Fitting a Nanobody to the Surface of RelE/StbE

A surface that mixes oily and charged side chains poses a chemical problem: a binder must cover the nonpolar groups while leaving each nearby charge a partner or access to water. The site considered here, on the mRNA interferase RelE/StbE from Pseudomonadota, consists mainly of strands and loops where hydrophobic residues lie among lysines and arginines.

Target sequence: MAWRIEIGEKAKKDLAALDKTVAKRITAFLRERVAQLDDPRSIGEALKGSKLGAFWRYRVGDYRIVASIEDGALRILVVRIGNRREVYRKWSDDN

Starting nanobody sequence: QVQLVESGGGLVQPGGSLRLSCAASGSIDSIAIMGWYRQAPGEQRESVASMFINGRKKYADSVKGRFTISRDNAKNTVALQMNSLKPEDTAVYYCHAAEVTLDEAINYWGQGTQVTVSS

Backbone model:
Amino acid sequence: MAWRIEIGEKAKKDLAALDKTVAKRITAFLRERVAQLDDPRSIGEALKGSKLGAFWRYRVGDYRIVASIEDGALRILVVRIGNRREVYRKWSDDN
Amino acid sequence: QVQLVESGGGLVQPGGSLRLSCAASGSIDSIAIMGWYRQAPGEQRESVASMFINGRKKYADSVKGRFTISRDNAKNTVALQMNSLKPEDTAVYYCHAAEVTLDEAINYWGQGTQVTVSS
């Protein structure tokens, strides 16, 4: 059974800001590991504070992926991607 | 921080319509869901309609076909069109938004607007 991965607009920007090698690791993880699981919640963890378990978080090295899992549609909407040290990314020179 | 301001509640006869509106302001770039919850006296607060940032909508079974959620991203507003209203829809309606970071979801609530459906 394969889940359909959709990358939200914010997550597309997050992904585009990453090094290409890191971005390929993250997309490979989503397509080859998460999308192939019978239960995408069998790895990762529920995002703290999410209502009704709406958001899930995965780890790939130092990077985190936050997604919404739509069981009825067999879809996983990726909403955020980033490094644990994202404080440095928020110090972007473009203000 | 995100502030939510609702409007549009009121008293209406069965079969009537109301349109609720909610404007979000503040640090809204990380909001991943906006939507509406409601709470009737003696009941738990329940989800009514939600809209994800990608435009996908979700409705409670009890309102499907009668209520429509819409969003104007340019104005950072979400609206709930409520048609064919029933006495069972009487409740305080709360605007809800969830901000999603890499560490947590942060929930914001409006103060609520009363909807009363009575003959």

Numbering runs sequentially along each chain and follows no antibody scheme. All structures and binding changes are computed by a model, not measured. Each mutant is made from the baseline, the best design so far, and compared with it. Mutations are always in the nanobody, whose binding loops are CDR1, CDR2 and CDR3.

1. Thr101Trp and Asn107Glu both alter CDR3. Thr101 grazes target Leu47, Val66 and Arg80, while Asn107 hydrogen-bonds to the backbone of target Gly49 and rests on Lys51. Against the baseline, the pair likely loses on binding and is dropped. No reliable pose emerges. Tryptophan may be too large, or glutamate may fail as a backbone partner because it cannot donate a hydrogen bond.

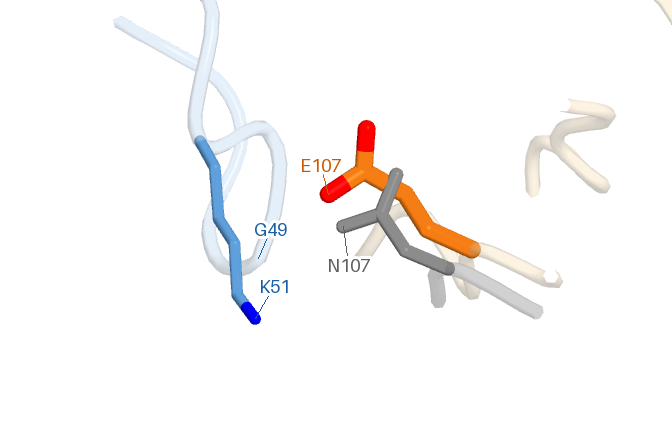
Asn107Glu near target Gly49 and Lys51, with the old side chain gray, the new one orange and target residues blue. Only one of the repeated predictions is pictured each time, with dashes for its possible hydrogen bonds; the text counts only contacts that most of the models share.

2. Ser30Ile, in CDR1, accompanies Thr101Glu. Both original residues sit at the margin, Ser30 brushing target Lys10 and Arg80, and Thr101 brushing Leu47, Val66 and Arg80. Predicted binding is flat, so the baseline stands. Ile30 packs against target Lys10 and Glu101 forms a salt bridge with Arg80. Such peripheral contacts may barely repay the cost of displacing water.

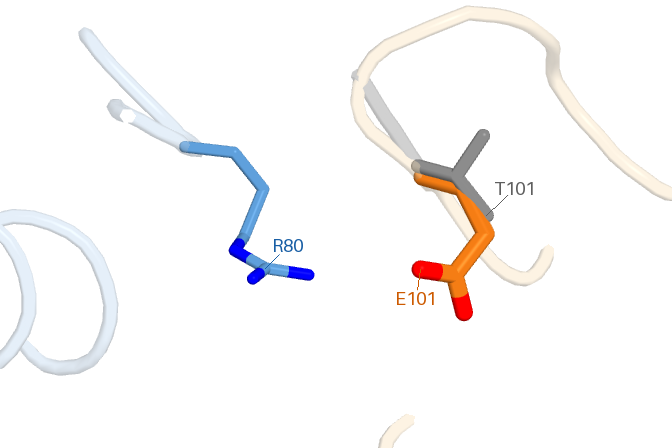
Thr101Glu beside target Arg80.

3. Arg56Lys is paired with Asn107Ala. In CDR2, Arg56 forms salt bridges with target Glu6 and Glu70 but lies near the like charge of Arg75; Asn107 holds the Gly49 backbone. All told, this mutant is expected to bind more weakly and is discarded. Its placement is uncertain. Lysine keeps the charge, whereas alanine has no side-chain hydrogen bond to offer, which makes position 107 the more obvious suspect.

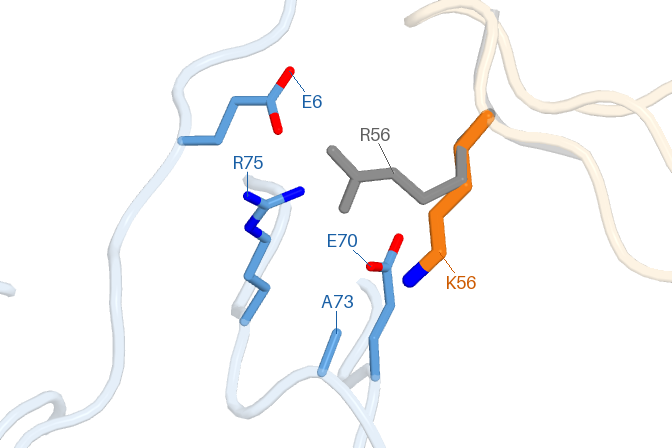
Arg56Lys, laid onto the baseline pose, with target Glu6, Glu70, Ala73 and Arg75.

4. Arg56Ala and Asn107Ser change the same positions, replacing the partners of the target's glutamates and of Gly49. According to the prediction, the binder holds the target no better or worse, and neither change is kept. Ala56 makes no lasting contact and Ser107 only skims target Lys51. Neither the salt bridges nor the hydrogen bond seems essential, perhaps because removing arginine also relieves repulsion from Arg75. The lost hydrogen bond alone is therefore a doubtful explanation for mutants 1 and 3.

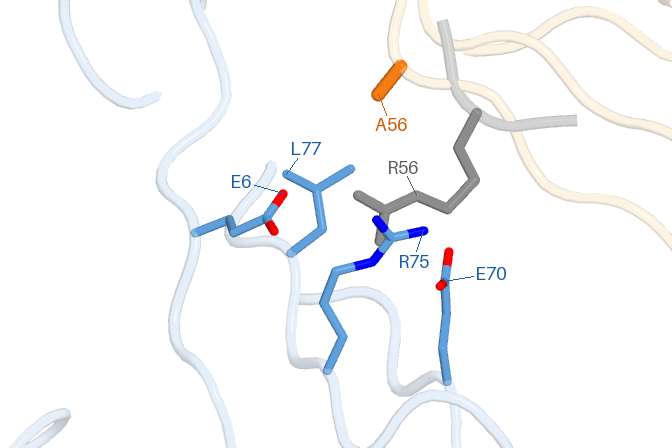
Arg56Ala among target Glu6, Glu70, Arg75 and Leu77.

5. Phe52Asn and Leu102Tyr replace two hydrophobic residues. Phe52, in CDR2, lies against target Leu77. Leu102, in CDR3, packs against target Arg64, Arg80, Ile81 and Gly82, and its backbone hydrogen-bonds to Arg57. The mutant likely ties on binding, leaving the baseline in place. Asn52 still meets Leu77 and adds a hydrogen bond to Glu70, while Tyr102 retains only Gly82. The gain may offset the loss.

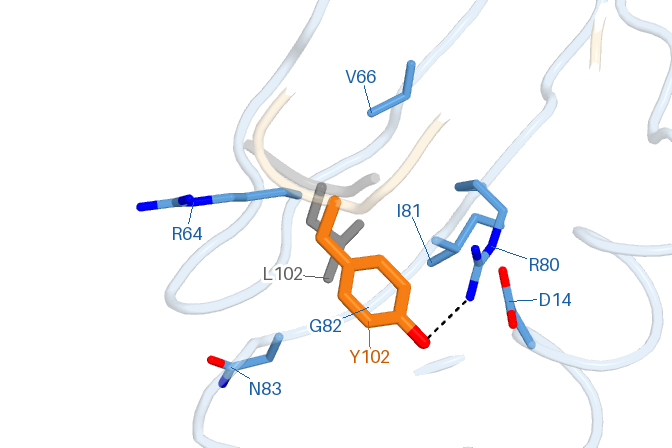
Leu102Tyr near target Arg64, Arg80, Ile81 and Gly82.

6. Val100Met, Thr101Val and Glu104Tyr all fall in CDR3. Val100 nestles against target Phe55, Val66 and Val79, Thr101 makes only glancing contact, and Glu104 lies along Lys48. Predicted binding is sharply down, and the set is rejected. The model finds no dependable pose. Methionine may overfill the hydrophobic patch, and tyrosine removes a negative charge beside a lysine, but these effects cannot be separated.

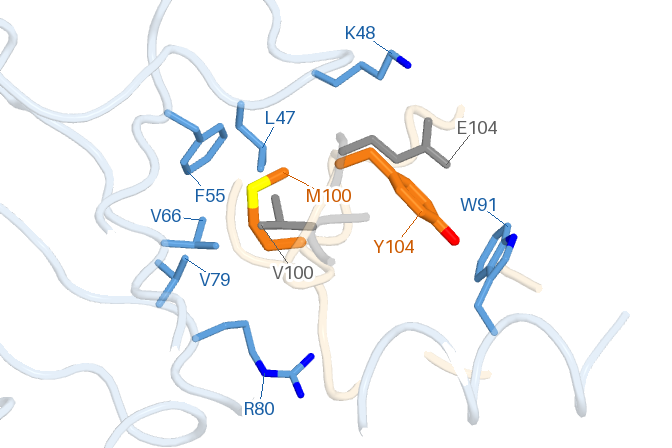
Val100Met and Glu104Tyr with target Lys48, Phe55, Val66 and Val79.

7. Ala32Lys comes with Asn107Thr. Ala32, in CDR1, sits against target Phe55, and Asn107 meets Gly49 and Lys51. Overall, the mutant is predicted to bind far more weakly and is set aside. It has no convincing pose. Since serine was tolerated at 107, a plausible cause is the long, charged lysine crowding Phe55, although threonine's branching could contribute.

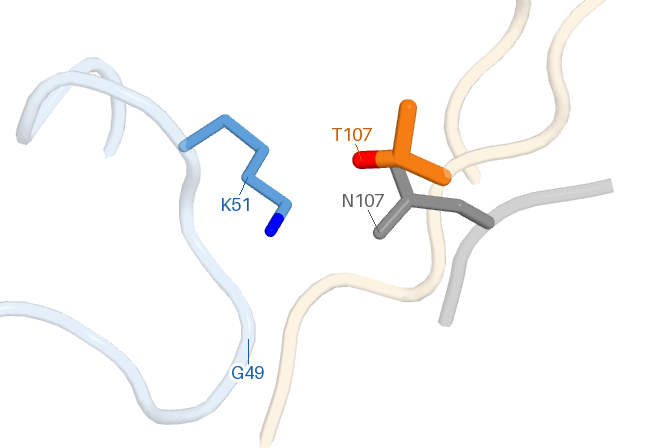
Asn107Thr beside target Gly49 and Lys51.

8. Arg56Asn and Leu102His replace the arginine bridging target Glu6 and Glu70 and the leucine lying between target Arg64 and Gly82. The prediction leaves the binder's hold about the same, and the baseline is retained. Asn56 hydrogen-bonds to target Glu70 and Arg75. His102 packs against Arg64 and Gly82 and bonds to the Asn83 backbone, but loses Arg57, Arg80 and Ile81. New polar contacts may simply balance those surrendered.

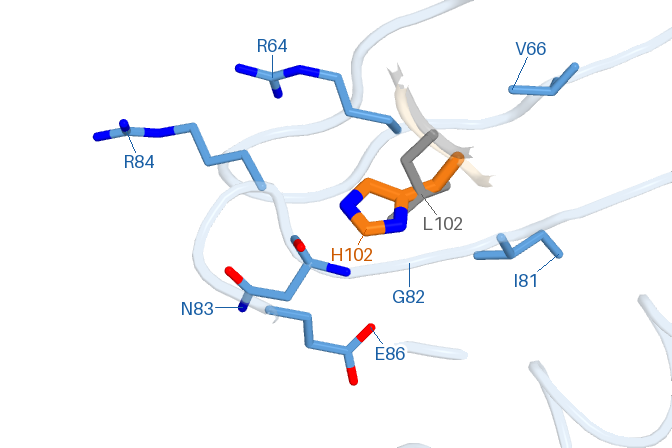
Leu102His with target Arg64, Ile81, Gly82 and Asn83.

9. Arg56Thr, Leu102Ile and Asp103Glu revisit those two positions and lengthen Asp103, which forms a salt bridge with target Arg57. Against the baseline, this mutant likely wins on binding, and it becomes the new baseline. Thr56 hydrogen-bonds to target Glu70 and Arg75, Ile102 preserves leucine's contacts, and Glu103 only brushes Arg57 and its surroundings. Neutral hydrogen bonding at 56 combined with intact packing at 102 may explain the gain, though no mutation is tested alone.

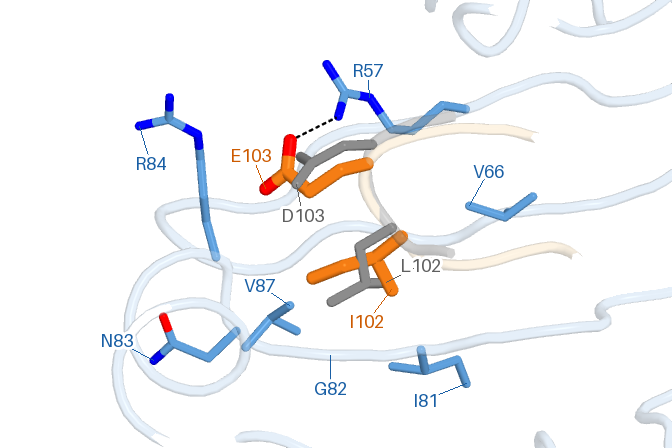
Leu102Ile and Asp103Glu near target Arg57, Ile81, Gly82 and Arg84.

10. Asn54Val joins Val100Trp. Asn54, in CDR2, touches target Leu77, and Val100 now rests on Phe55 and Val66. The call is that binding falls steeply, so both are dropped. No trustworthy pose results. As with methionine, a larger side chain at 100 may keep the loop from seating, although valine at 54 could share the blame.

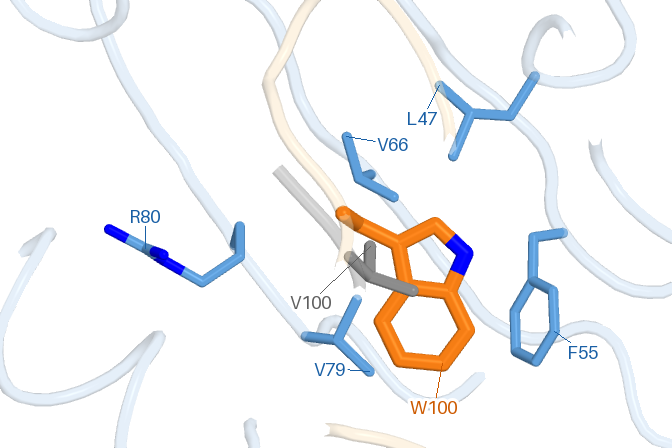
Val100Trp facing target Phe55, Val66 and Val79.

11. Ser30Gly, Phe52Ser and Val100Arg span all three loops. Ser30 grazes target Lys10, Phe52 now packs against Phe55 and Ser68, and Val100 against Phe55 and Val66. All told, modelled binding is much weaker, and the baseline stays. The complex is not placed with confidence. Arginine would push bulk and charge into an oily patch on an already basic surface, while serine gives up aromatic packing.

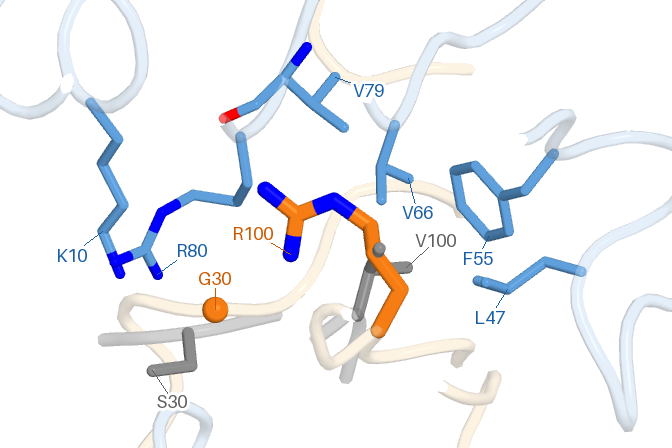
Val100Arg and Ser30Gly with target Lys10, Phe55, Val66 and Val79.

12. Ile102Asp is combined with Ala105Leu. Ile102 lies against target Arg64 and Arg80 through Gly82; Ala105, also in CDR3, pairs backbone to backbone with target Lys48 and touches Ser50. According to the prediction, the binder becomes far worse at holding the target, and the pair is discarded. No pose is well supported. Aspartate may substitute poorly for nonpolar packing despite the nearby arginines, and leucine may pry the paired backbones apart.

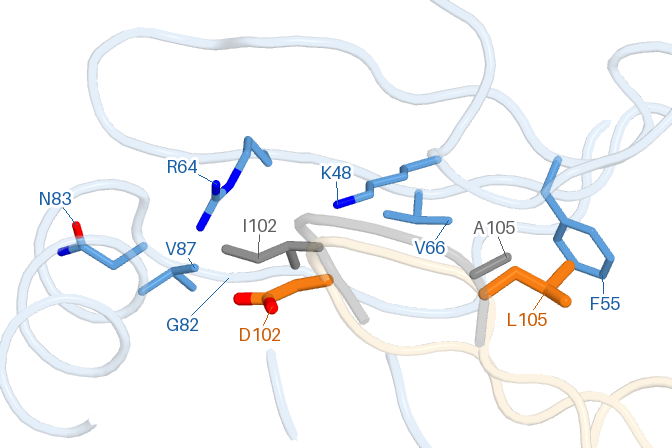
Ile102Asp and Ala105Leu near target Lys48, Phe55, Arg64 and Gly82.

13. Val100Ile and Ile102Gly enlarge the residue on target Phe55 and Val66 and remove the side chain on Arg64 and Ile81. The mutant likely loses on binding by a wide margin and is not kept. Its orientation is unresolved. Glycine probably leaves a gap and loosens the loop, and even one added carbon at 100 may be unwelcome.

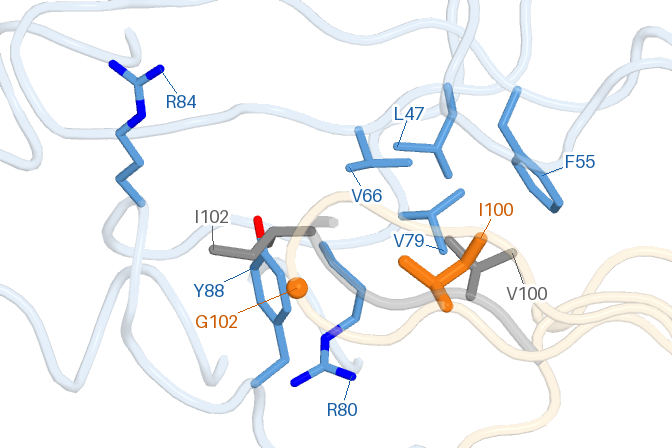
Ile102Gly and Val100Ile with target Phe55, Val66, Val79 and Arg80.

14. Ile102Phe and Glu103Leu alter that same packing residue and its neighbor, which lightly touches target Leu47, Lys48, Arg57 and Arg84. Predicted binding is far down, so the baseline holds. Phe102 keeps the backbone bond to target Arg57 but packs only against Gly82, and Leu103 makes little contact. Tyrosine lost similar packing in a mutant that tied, so removing the negative charge at 103 may be the costlier change.

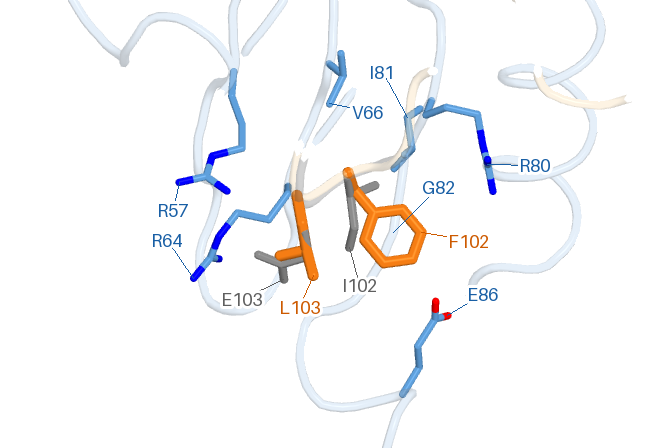
Ile102Phe and Glu103Leu near target Arg57, Arg64, Arg80 and Gly82.

15. Lys58Ile changes a CDR2 residue with no persistent contact, and Val100Pro changes the valine on target Phe55 and Val66. Taken together, they are predicted to bind the target far more strongly, and both enter the baseline. Pro100 packs against target Phe55 and Val79, while Ile58 just reaches Leu52. Elsewhere, binder Ser30 gains a hydrogen bond to target Lys10 and framework Tyr37 meets Lys51, though binder Phe52 leaves Phe55 and Thr56 releases Arg75. Compact proline may fix CDR3 in a suitable shape, and losing lysine may ease repulsion from the basic target.

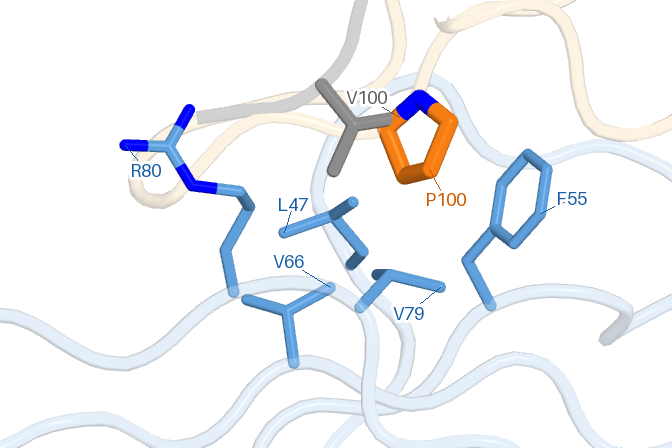
Val100Pro with target Leu47, Phe55, Val66 and Val79.

16. Ile33Leu and Asn54Ser modify a CDR1 residue that packs against target Phe55 and a CDR2 residue that now hydrogen-bonds to Glu70. The prediction makes the binder better at holding the target, and both are carried forward. Leu33 stays on Phe55. Ser54 bonds to both Glu70 and Arg75, and binder Thr56 regains Arg75. Small hydroxyl groups, able to donate and accept hydrogen bonds, plausibly suit these opposite charges, although leucine may also help.

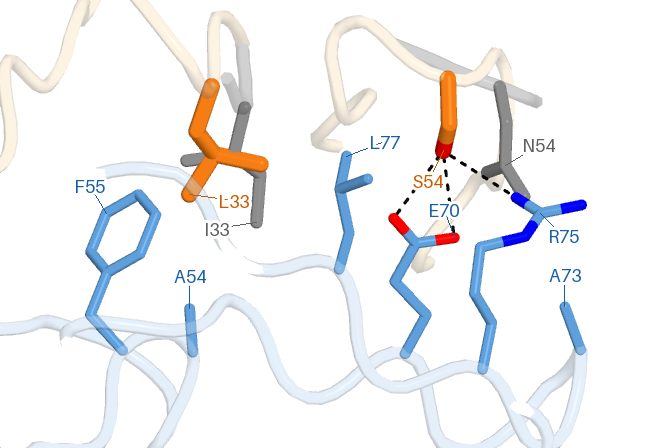
Asn54Ser and Ile33Leu with target Phe55, Glu70, Arg75 and Leu77.

17. Ser30Gly, Ser54Leu and Glu103Asp replace polar partners: Ser30 bonds to target Lys10, Ser54 to Glu70 and Arg75, and Glu103 now forms a salt bridge with Arg57. Against the baseline, the mutant likely ties on binding and is not adopted. Gly30 scarcely meets Lys10, Leu54 packs against Arg75 and Leu77, and Asp103 pairs with Arg64 instead. Packing may compensate for the lost hydrogen bonds, while the acid still finds an arginine.

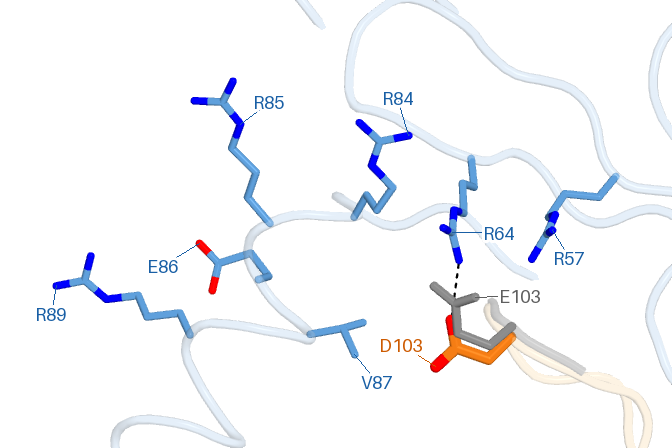
Glu103Asp near target Arg57, Arg64 and Arg84.

The best design overall is mutant 16, which carries Ile33Leu, Asn54Ser, Arg56Thr, Lys58Ile, Val100Pro, Leu102Ile and Asp103Glu. It has a confidently modelled interface and is predicted to bind far better than the starting nanobody.

Final sequence: QVQLVESGGGLVQPGGSLRLSCAASGSIDSIALMGWYRQAPGEQRESVASMFISGTKIYADSVKGRFTISRDNAKNTVALQMNSLKPEDTAVYYCHAAEPTIEEAINYWGQGTQVTVSS

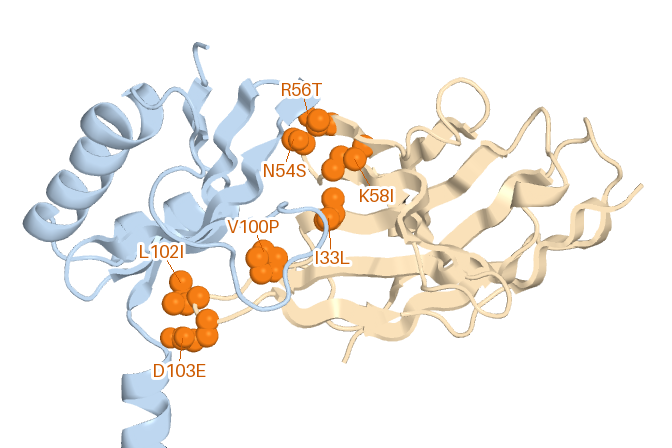
The final complex, with the target pale blue, the binder pale orange and side chains that differ from the start shown as orange spheres.

The predictions favor a binder that surrounds target Phe55 with modest nonpolar side chains: Ala32, Leu33, Ala98 and Pro100. They favor branched aliphatic packing at 102 against target Arg64 and Arg80 through Gly82, an acid at 103 near Arg57, and small Ala105 with its backbone paired to Lys48. Opposite target Glu70 and Arg75, small neutral hydrogen-bonding residues at 54 and 56 fare well, although leucine at 54 is tolerated. Isoleucine at 58 accompanies the largest gain, and asparagine or serine serves at 107.

The changes to avoid are larger side chains at 100, lysine at 32, glycine or aspartate at 102, and leucine at 103 or 105. Each was tested alongside other mutations, so these cautions remain inferences. On the whole, the predictions favor a close nonpolar fit at the center, with neutral polar or acidic groups meeting the charged rim.